Editing a minibinder against a Holdemania glyoxalase-family protein

The target is a glyoxalase/fosfomycin resistance/dioxygenase domain-containing protein from Holdemania, possibly a single domain of it: MQSMVVFYQCRSLAATDAFYIQQLGLKLWHIQNGCHIYDSGYGYLGFVETDHFELPAYSCISFNCENCAEVDRLYETFKGTEGVRAPQRHPQFAVYSFFIQDPDGYTVEFQKILEEGEQ

The starting design is a minibinder of 88 residues: GVLFMEKRKVGDAEVYLVILEMRLNEDLALVPYFAVIYHNGEVKVELLKKEKVKMTKKNEKEKKEEVKQKGLKLFEKVLKEVEEELNN

Predicted structure:
Amino acid sequence: MQSMVVFYQCRSLAATDAFYIQQLGLKLWHIQNGCHIYDSGYGYLGFVETDHFELPAYSCISFNCENCAEVDRLYETFKGTEGVRAPQRHPQFAVYSFFIQDPDGYTVEFQKILEEGEQ
Amino acid sequence: GVLFMEKRKVGDAEVYLVILEMRLNEDLALVPYFAVIYHNGEVKVELLKKEKVKMTKKNEKEKKEEVKQKGLKLFEKVLKEVEEELNN
């Protein structure tokens, strides 16, 4: 095995591409009829277009940031959007993150996993 | 979410207008307009415009139609540019 792909369904690959490529800056790694795969750094994120879309009961597409400042910079891009709250340190986890939704309603997180001496 | 989408074929390229709606509150939305161009197994995504639109329950239908028409006008320019590139 060389790498991993996690697949989700989407309503429209054009809308998904607009979000993940332009707004998030991911690169398209592979394109097939009805299926697009992005390079997410340590693996691949793929979407399959369907007419029978169902949002999973739970999902979280989480992107690891280099530092808390990158989390803050990404937040400024989405700040003010309904339901988007400022980045927080979570009491249960050593994480600094915030959440948005993609065009289909998938939860997308930008996080920095905190370690002692990491800033 | 997606406010409006329109697809066109230009030669062997597929070109989409994608307009998203990102609600800021009950009365205001952030609306980015994209062109998504598929050709020879490659994709280009261009941000054409991004604007704040006063879009309330009272005027939503009218404002969405205005946004759609604005997007279609931007899209005409993109389609012409793609056609010119394919003829080179």
């Amino acid at each position: 095995m060389q790498s991993m792909v996690v697949f989700y369904q989407c309503r429209s690959l054009a809308a998904t591409d607009a979000f993940y490529i332009q707004q998030l800056g991911l690169k398209l790694w592979h394109i097939q009829n009805g299926c697009h795969i992005y390079d997410s750094g340590y693996g691949y994120l793929g979407f399959v277009e369907t007419d029978h879309f169902e949002l999973p009961a739970y999902s979280c597409i989480s992107f690891n940031c280099e530092n808390c400042a990158e989390v803050d910079r990404l937040y400024e891009t989405f700040k003010g959007t309904e339901g988007v709250r400022a980045p927080q340190r979570h009491p249960q986890f050593a994480v600094y993150s915030f959440f948005i939704q993609d065009p289909d309603g998938y939860t997308v997180e930008f996080q920095k996993i905190l370690e002692e001496g990491e800033q | 979410g997606v406010l409006f989408m329109e697809k066109r074929k230009v030669g062997d390229a597929e070109v989409y207008l994608v307009i998203l709606e990102m609600r800021l509150n009950e009365d205001l939305a952030l609306v980015p307009y994209f062109a998504v161009i598929y050709h020879n197994g490659e994709v280009k995504v261009e941000l054409l415009k991004k604007e704040k639109v006063k879009m309330t329950k009272k005027n939503e239908k009218e404002k969405k139609e205005e946004v759609k028409q604005k997007g279609l006008k931007l899209f005409e320019k993109v389609l012409k540019e793609v056609e010119e590139e394919l003829n080179n």

The site centres on a helical stretch of the target that includes A14, A15, D17, A18, I21, Q22 and Q23. Around it lie target strand residues L28, I31 and H36, loop residues S12 and P103, and a patch running from T77 to G83. The binder faces this surface with four strands and a loop. Every effect on binding described here, like every structure, comes from computation and has not been measured.

Each candidate applies its edits to the best design so far, and edits always refer to binder residues.

What happens with Y38E, in the binder's third strand?

Result: Predicted binding is weaker. The tyrosine hydrogen-bonds to target D17 and rests against D17, I31 and H36, whereas glutamate only grazes I31 and H36. Binder V43 picks up contact with D17, but losing the ring and bringing a negative charge near an aspartate probably cost more.

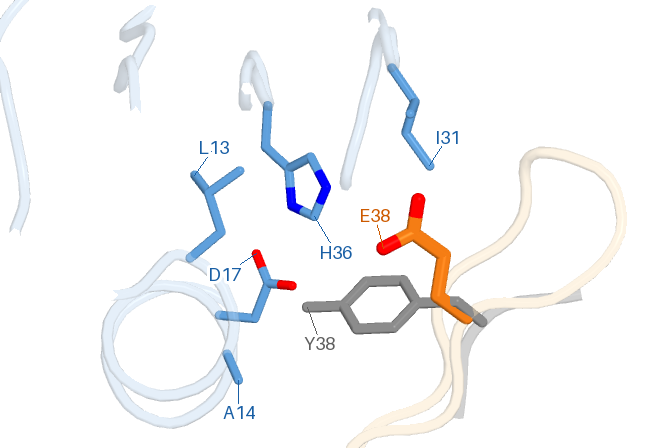
Y38E beside target D17, I31 and H36, with the old side chain in gray, the new one in orange and target residues in blue. These views use one predicted model apiece and draw its polar contacts as dashes; the discussion ignores those that don't recur across predictions.

How does a positive charge at the same position, Y38K, fare?

Result: This candidate ranks far worse than the starting design. Lysine might be expected to pair with target D17, yet it only skims I31 and H36, and binder V43 loses target I21. A flexible, charged chain seems a poor substitute for the ring.

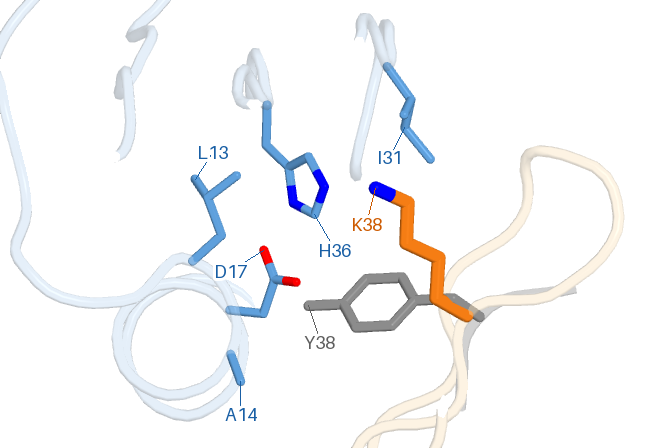
Y38K with target L13, A14, D17, I31 and H36.

What does V45Y do in the fourth strand?

Result: By the model, the design is far less likely to bind. Valine sits among target D17, A18, I21 and Q22, and with tyrosine the binder cannot be placed reliably. The ring may be too large for a spot so close to the helix.

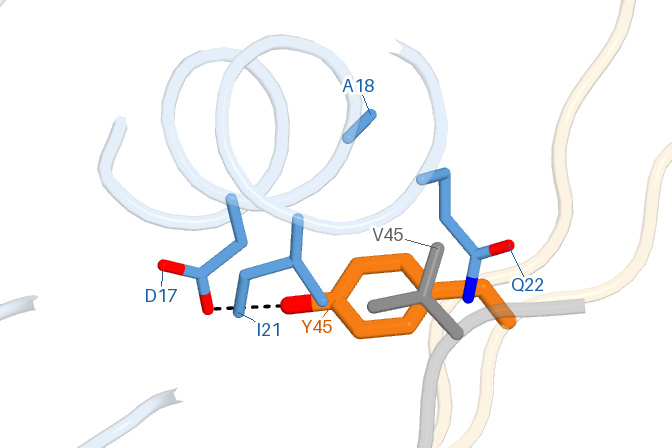
V45Y with target D17, A18, I21 and Q22.

What comes of Y16F+L24N, in the second strand and the loop after it?

Result: Predicted binding is stronger, and both edits are carried forward. Phenylalanine keeps the tyrosine's contact with target A14. At binder position 24, leucine's contact with target G80 gives way to asparagine's with T81 and G83, including a hydrogen bond to the G83 backbone. Binder L20 also gains target P103, and binder Y38 gains A14. A small amide plausibly suits exposed loop backbone, though neither edit can be credited alone.

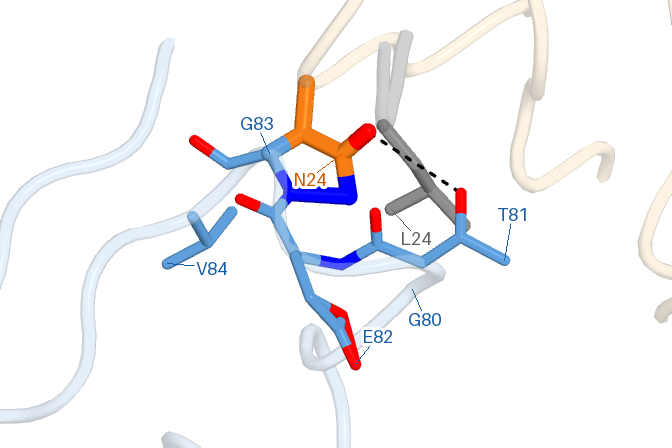
L24N with target G80 through V84, the old binder overlaid on the new pose.

What is the effect of V18A, in the second strand?

Result: The edit is computed to be unfavorable. Valine covers target A14 and A15, while alanine makes no lasting contact, and binder M5 loses target S12 as well. The target's alanines are so short that the binder probably has to supply the bulk that closes the gap.

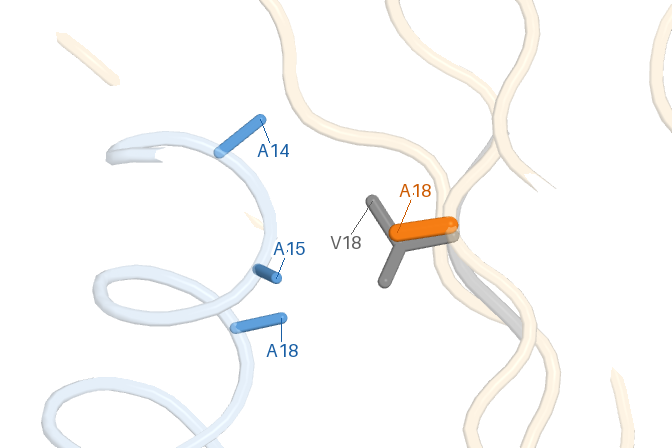
V18A with target A14, A15 and A18.

And if that edit is joined by a loop edit, as V18A+N25T?

Result: The pair ranks worse than the best design so far. Position 18 again lets go of target A14 and A15, and neither asparagine nor threonine at 25 engages the target consistently. Binder L30 gains target T81, but binder M5 and V45 lose S12 and D17, respectively. The missing valine is the likely cause, given its effect alone.

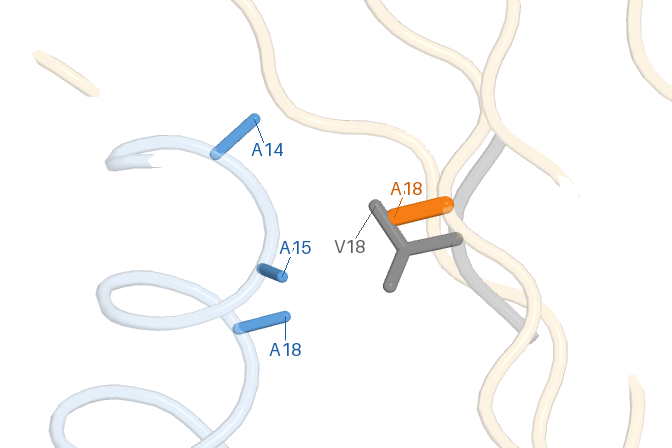
The V18A edit of this pair, with target A14, A15 and A18.

How does V2Y+L47T, in the first and fourth strands, compare?

Result: It is inferior by the score. Valine 2 only brushes target A15 and P103, while tyrosine lies against both, reaches R11 and S12, and hydrogen-bonds to D104. Threonine 47 replaces leucine's packing against target Q22 with a hydrogen bond. The added contacts do not explain the decline, and the effects of the two edits cannot be separated.

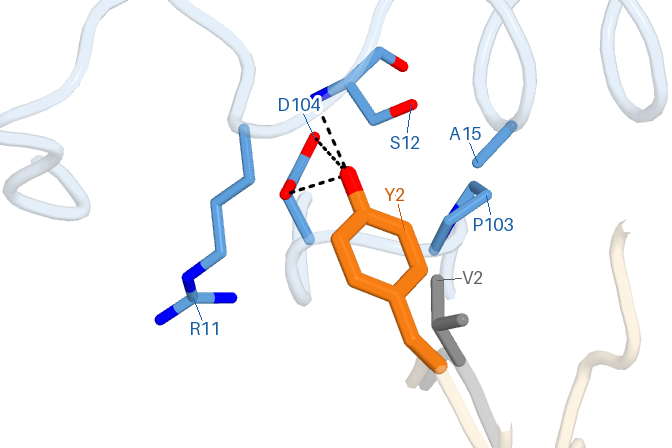
V2Y with target R11, S12, A15, P103 and D104.

What about a larger ring in the third strand, Y38W?

Result: Predicted binding is essentially unchanged, and tyrosine stays. Tryptophan keeps a hydrogen bond to target D17 and contact with A14 and H36, trading I31 for L13, while binder V36 and V43 gain contact with D17. An aromatic ring bearing a hydrogen-bond donor appears to be what the position needs.

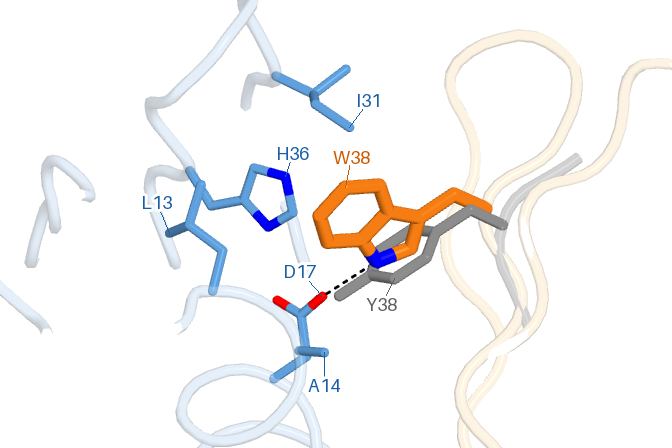
Y38W with target L13, A14, D17, I31 and H36.

Where does G1Y+M22L, at the chain's start and in the second strand, leave the design?

Result: It ranks worse. Position 1 stays at the fringe, near target P103, even as a tyrosine. Methionine 22 leans on target F78, whereas leucine only grazes Q23 and T81. The longer, unbranched methionine may reach the aromatic ring more easily, although the paired edit leaves that uncertain.

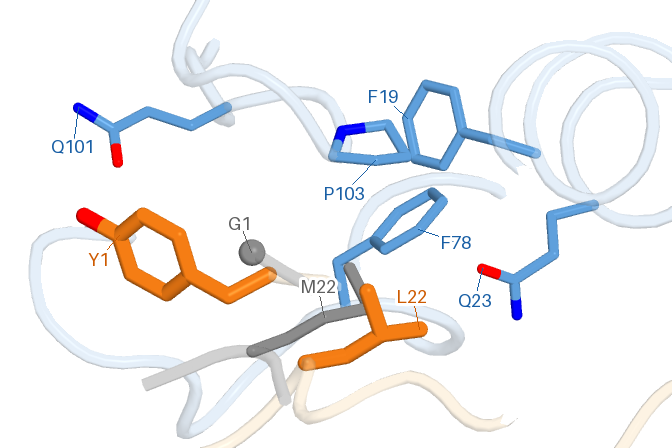
M22L and G1Y with target F19, Q23, F78, Q101 and P103.

What follows from F34V, in the third strand?

Result: Predicted binding is much weaker. Phenylalanine spans target A18, Q22 and Q23, and with valine the model finds no dependable arrangement for the complex. The broad ring probably seats the binder's sheet on the helix in a way that a small side chain cannot.

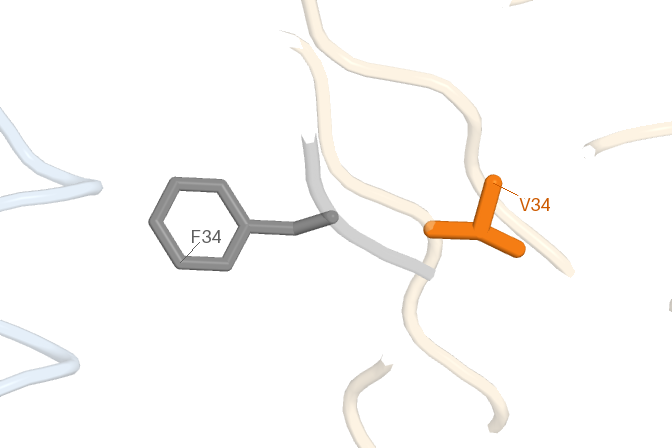
F34V, with the old binder overlaid on the new pose.

How does the fourth strand respond to V45I?

Result: The model makes this candidate less likely to bind. Isoleucine meets target D17, A18, I21 and Q22 just as valine does, but binder L47 loses Q22. Together with the tyrosine candidate, this suggests a tight space where even one extra carbon disturbs a neighbour.

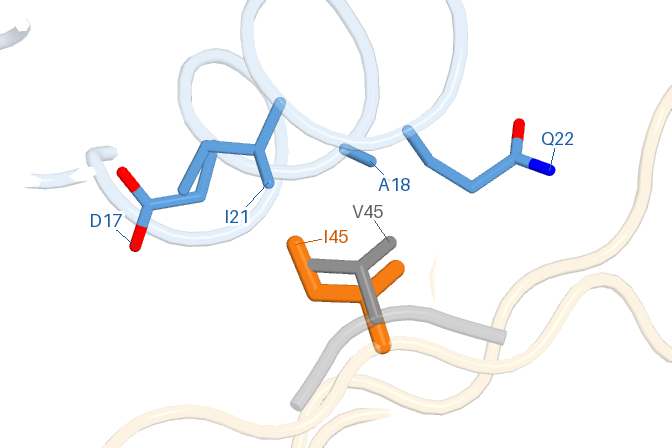
V45I with target D17, A18, I21 and Q22.

What does G1V do at the start of the chain?

Result: The ranking is about level, and the edit is not kept. Glycine hardly reaches target P103, and valine makes only glancing contact with D102 and P103. This end of the binder seems to contribute little.

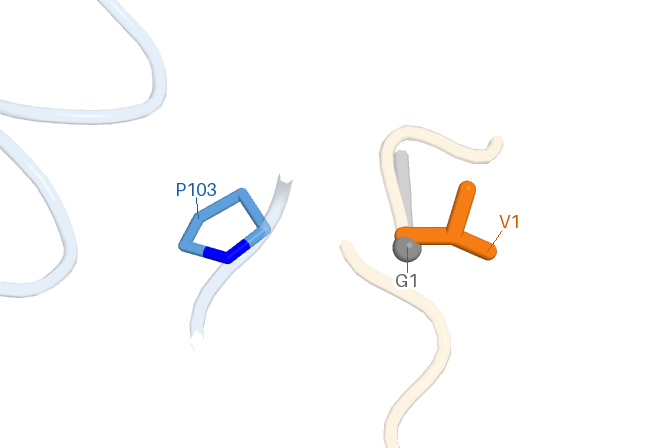
G1V with target P103.

What happens when M22R+Y38E puts charges in the second and third strands?

Result: The combination is computed to be unfavorable. Arginine keeps methionine's contact with target F78 and adds T81. Glutamate gives up tyrosine's hydrogen bond to target D17 and its close fit against A14, D17, I31 and H36. Since Y38E alone lowers the starting design's rank, it is the likelier cause.

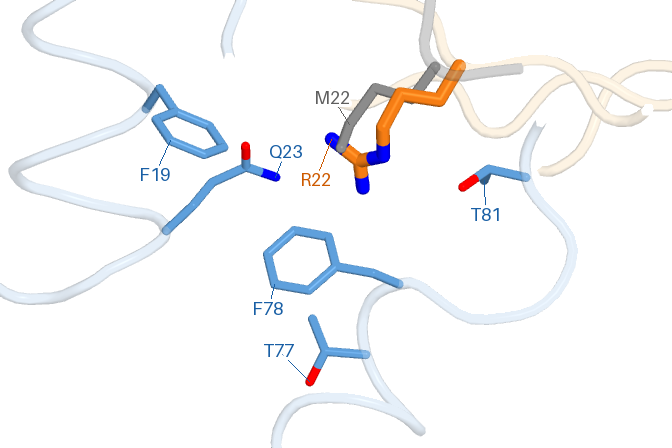
M22R with target F19, Q23, T77, F78 and T81.

How does M5E, in the first strand, fare?

Result: It is superior by the score and joins Y16F+L24N in the best design so far. Methionine simply rests against target S12, while glutamate forms a hydrogen bond with it. A polar acceptor is plausibly a better partner for this loop serine than a greasy chain, and here the gain belongs to a single edit.

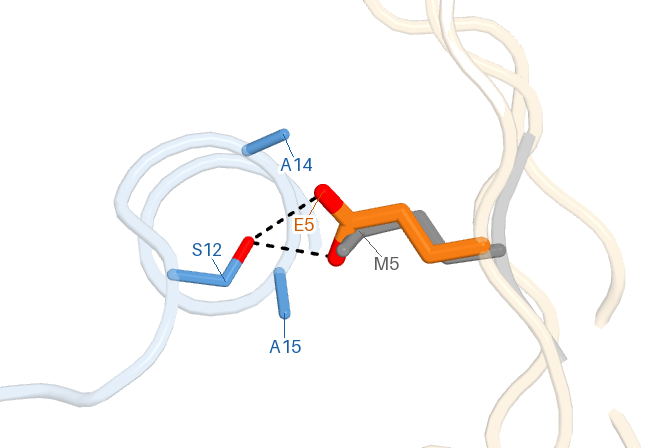
M5E with target S12, A14 and A15.

What is the effect of L47K, in the fourth strand?

Result: The candidate ranks far worse. Leucine lies against target Q22, but the lysine version yields no trustworthy placement, so there are no new contacts to interpret. A compact nonpolar side chain may be needed against the glutamine's carbon chain.

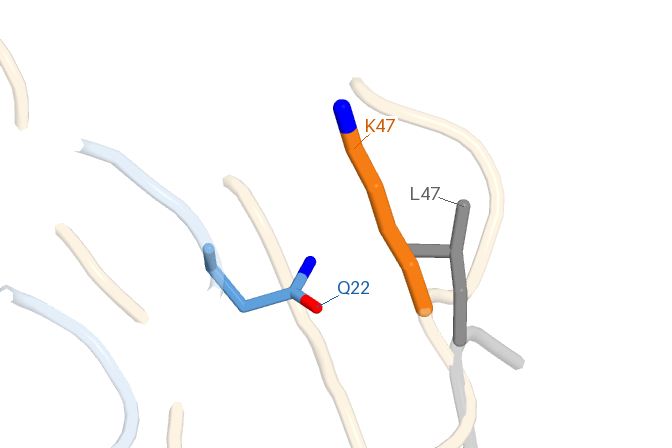
L47K with target Q22, the old binder overlaid on the new pose.

What does Y38E do now that M5E+Y16F+L24N is in place?

Result: Predicted binding is again weaker. The hydrogen bond to target D17 and the packing against A14 and D17 disappear, leaving faint contact with I31 and H36. Binder V43 again picks up D17. The edits made elsewhere evidently do not make the ring dispensable.

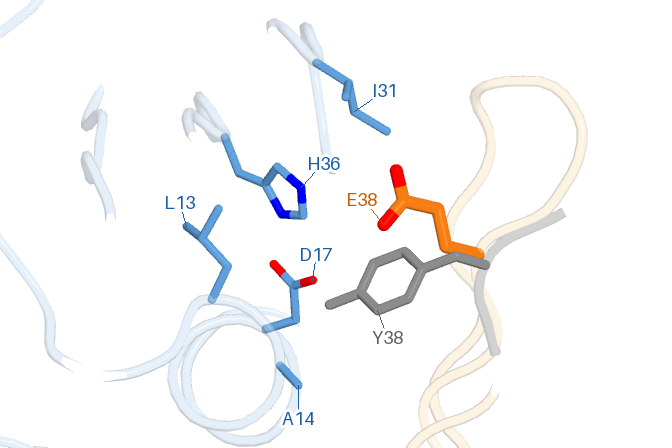
Y38E with target L13, A14, D17, I31 and H36.

How does F16Y+M22R, both in the second strand, compare?

Result: The score is about the same, so neither edit is adopted. Either ring at 16 contacts target A14. Arginine keeps target F78, adds T81 and hydrogen-bonds to the Q101 backbone. Nearby, binder R23 gains a backbone-to-backbone hydrogen bond with target E82, and binder N24 shifts its packing from G83 to T81. Both edits may be tolerated, or their effects may cancel.

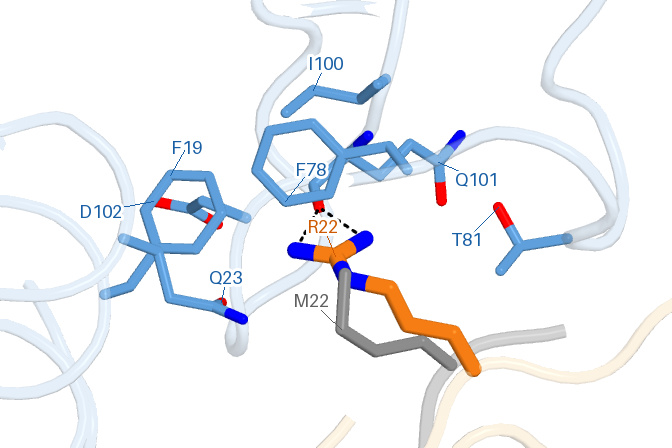
M22R with target residues including F78, T81 and Q101.

What comes of V43K, in the fourth strand?

Result: The edit is computed to be highly unfavorable. Valine touches target L28. Lysine keeps that contact, reaches I21, forms a salt bridge with D17 and hydrogen-bonds to H36. However, binder Y38 loses its packing against target A14 and D17. The lysine probably competes with the tyrosine for this patch, and partly burying its charge may add to the cost.

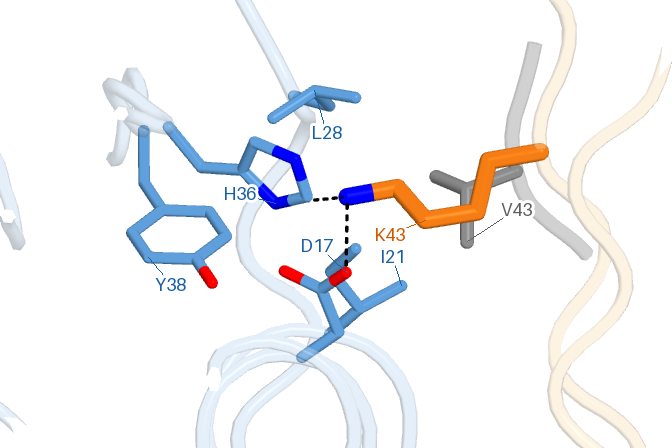
V43K with target D17, I21, L28, H36 and the target's own Y38.

What happens with F16S, in the second strand?

Result: Binding is less likely, by the model. Phenylalanine covers target A14, which serine scarcely reaches, and binder Y38 loses A14 too. A ring at 16 seems both to supply contact and to support the neighbouring tyrosine.

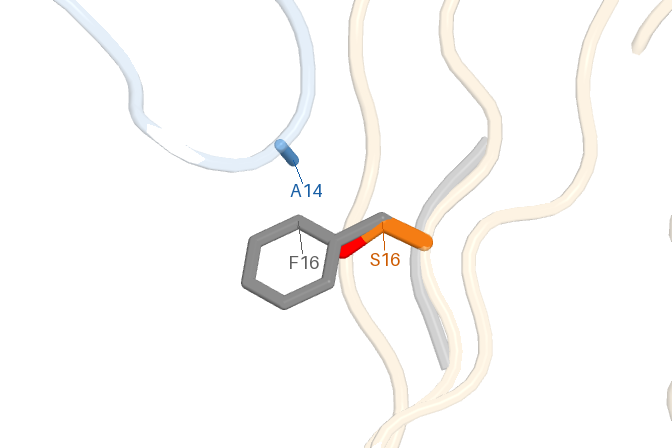
F16S with target A14.

The best design overall carries M5E+Y16F+L24N, ranks far better than the start and has a confidently predicted interface: GVLFEEKRKVGDAEVFLVILEMRNNEDLALVPYFAVIYHNGEVKVELLKKEKVKMTKKNEKEKKEEVKQKGLKLFEKVLKEVEEELNN

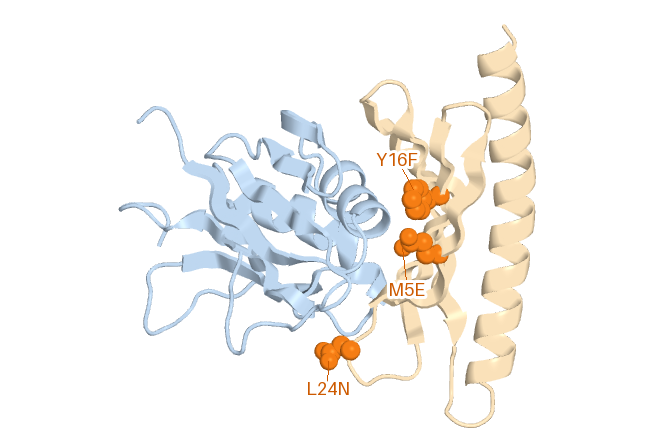
The final complex, with the target in pale blue, the binder in pale orange and side chains that differ from the start as orange spheres.

For this target, the predictions favor a largely nonpolar binder sheet fitted closely to the helix from A14 to Q23. Binder position 34 does best with phenylalanine across target A18, Q22 and Q23. Position 38 calls for an aromatic residue that can hydrogen-bond to target D17, either tyrosine or tryptophan. Around these, the favored binder residues are a ring at 16 and valine at 18 over the target's alanines, valines at 43 and 45, and leucine at 47 against target Q22.

At the edges, the predictions favor well-placed polar groups: binder E5 for target S12 and, with the caveat that it arrives alongside Y16F, binder N24 for the target G83 backbone. A long side chain at binder position 22, methionine or possibly arginine, maintains contact with target F78.

The predictions argue against shrinking binder residues 16, 18 or 34, enlarging 45, putting either charge at 38, or placing lysine at 43 or 47. Extra hydrogen bonds and salt bridges do not by themselves improve predicted binding, so each is best judged by what happens to the packing around it.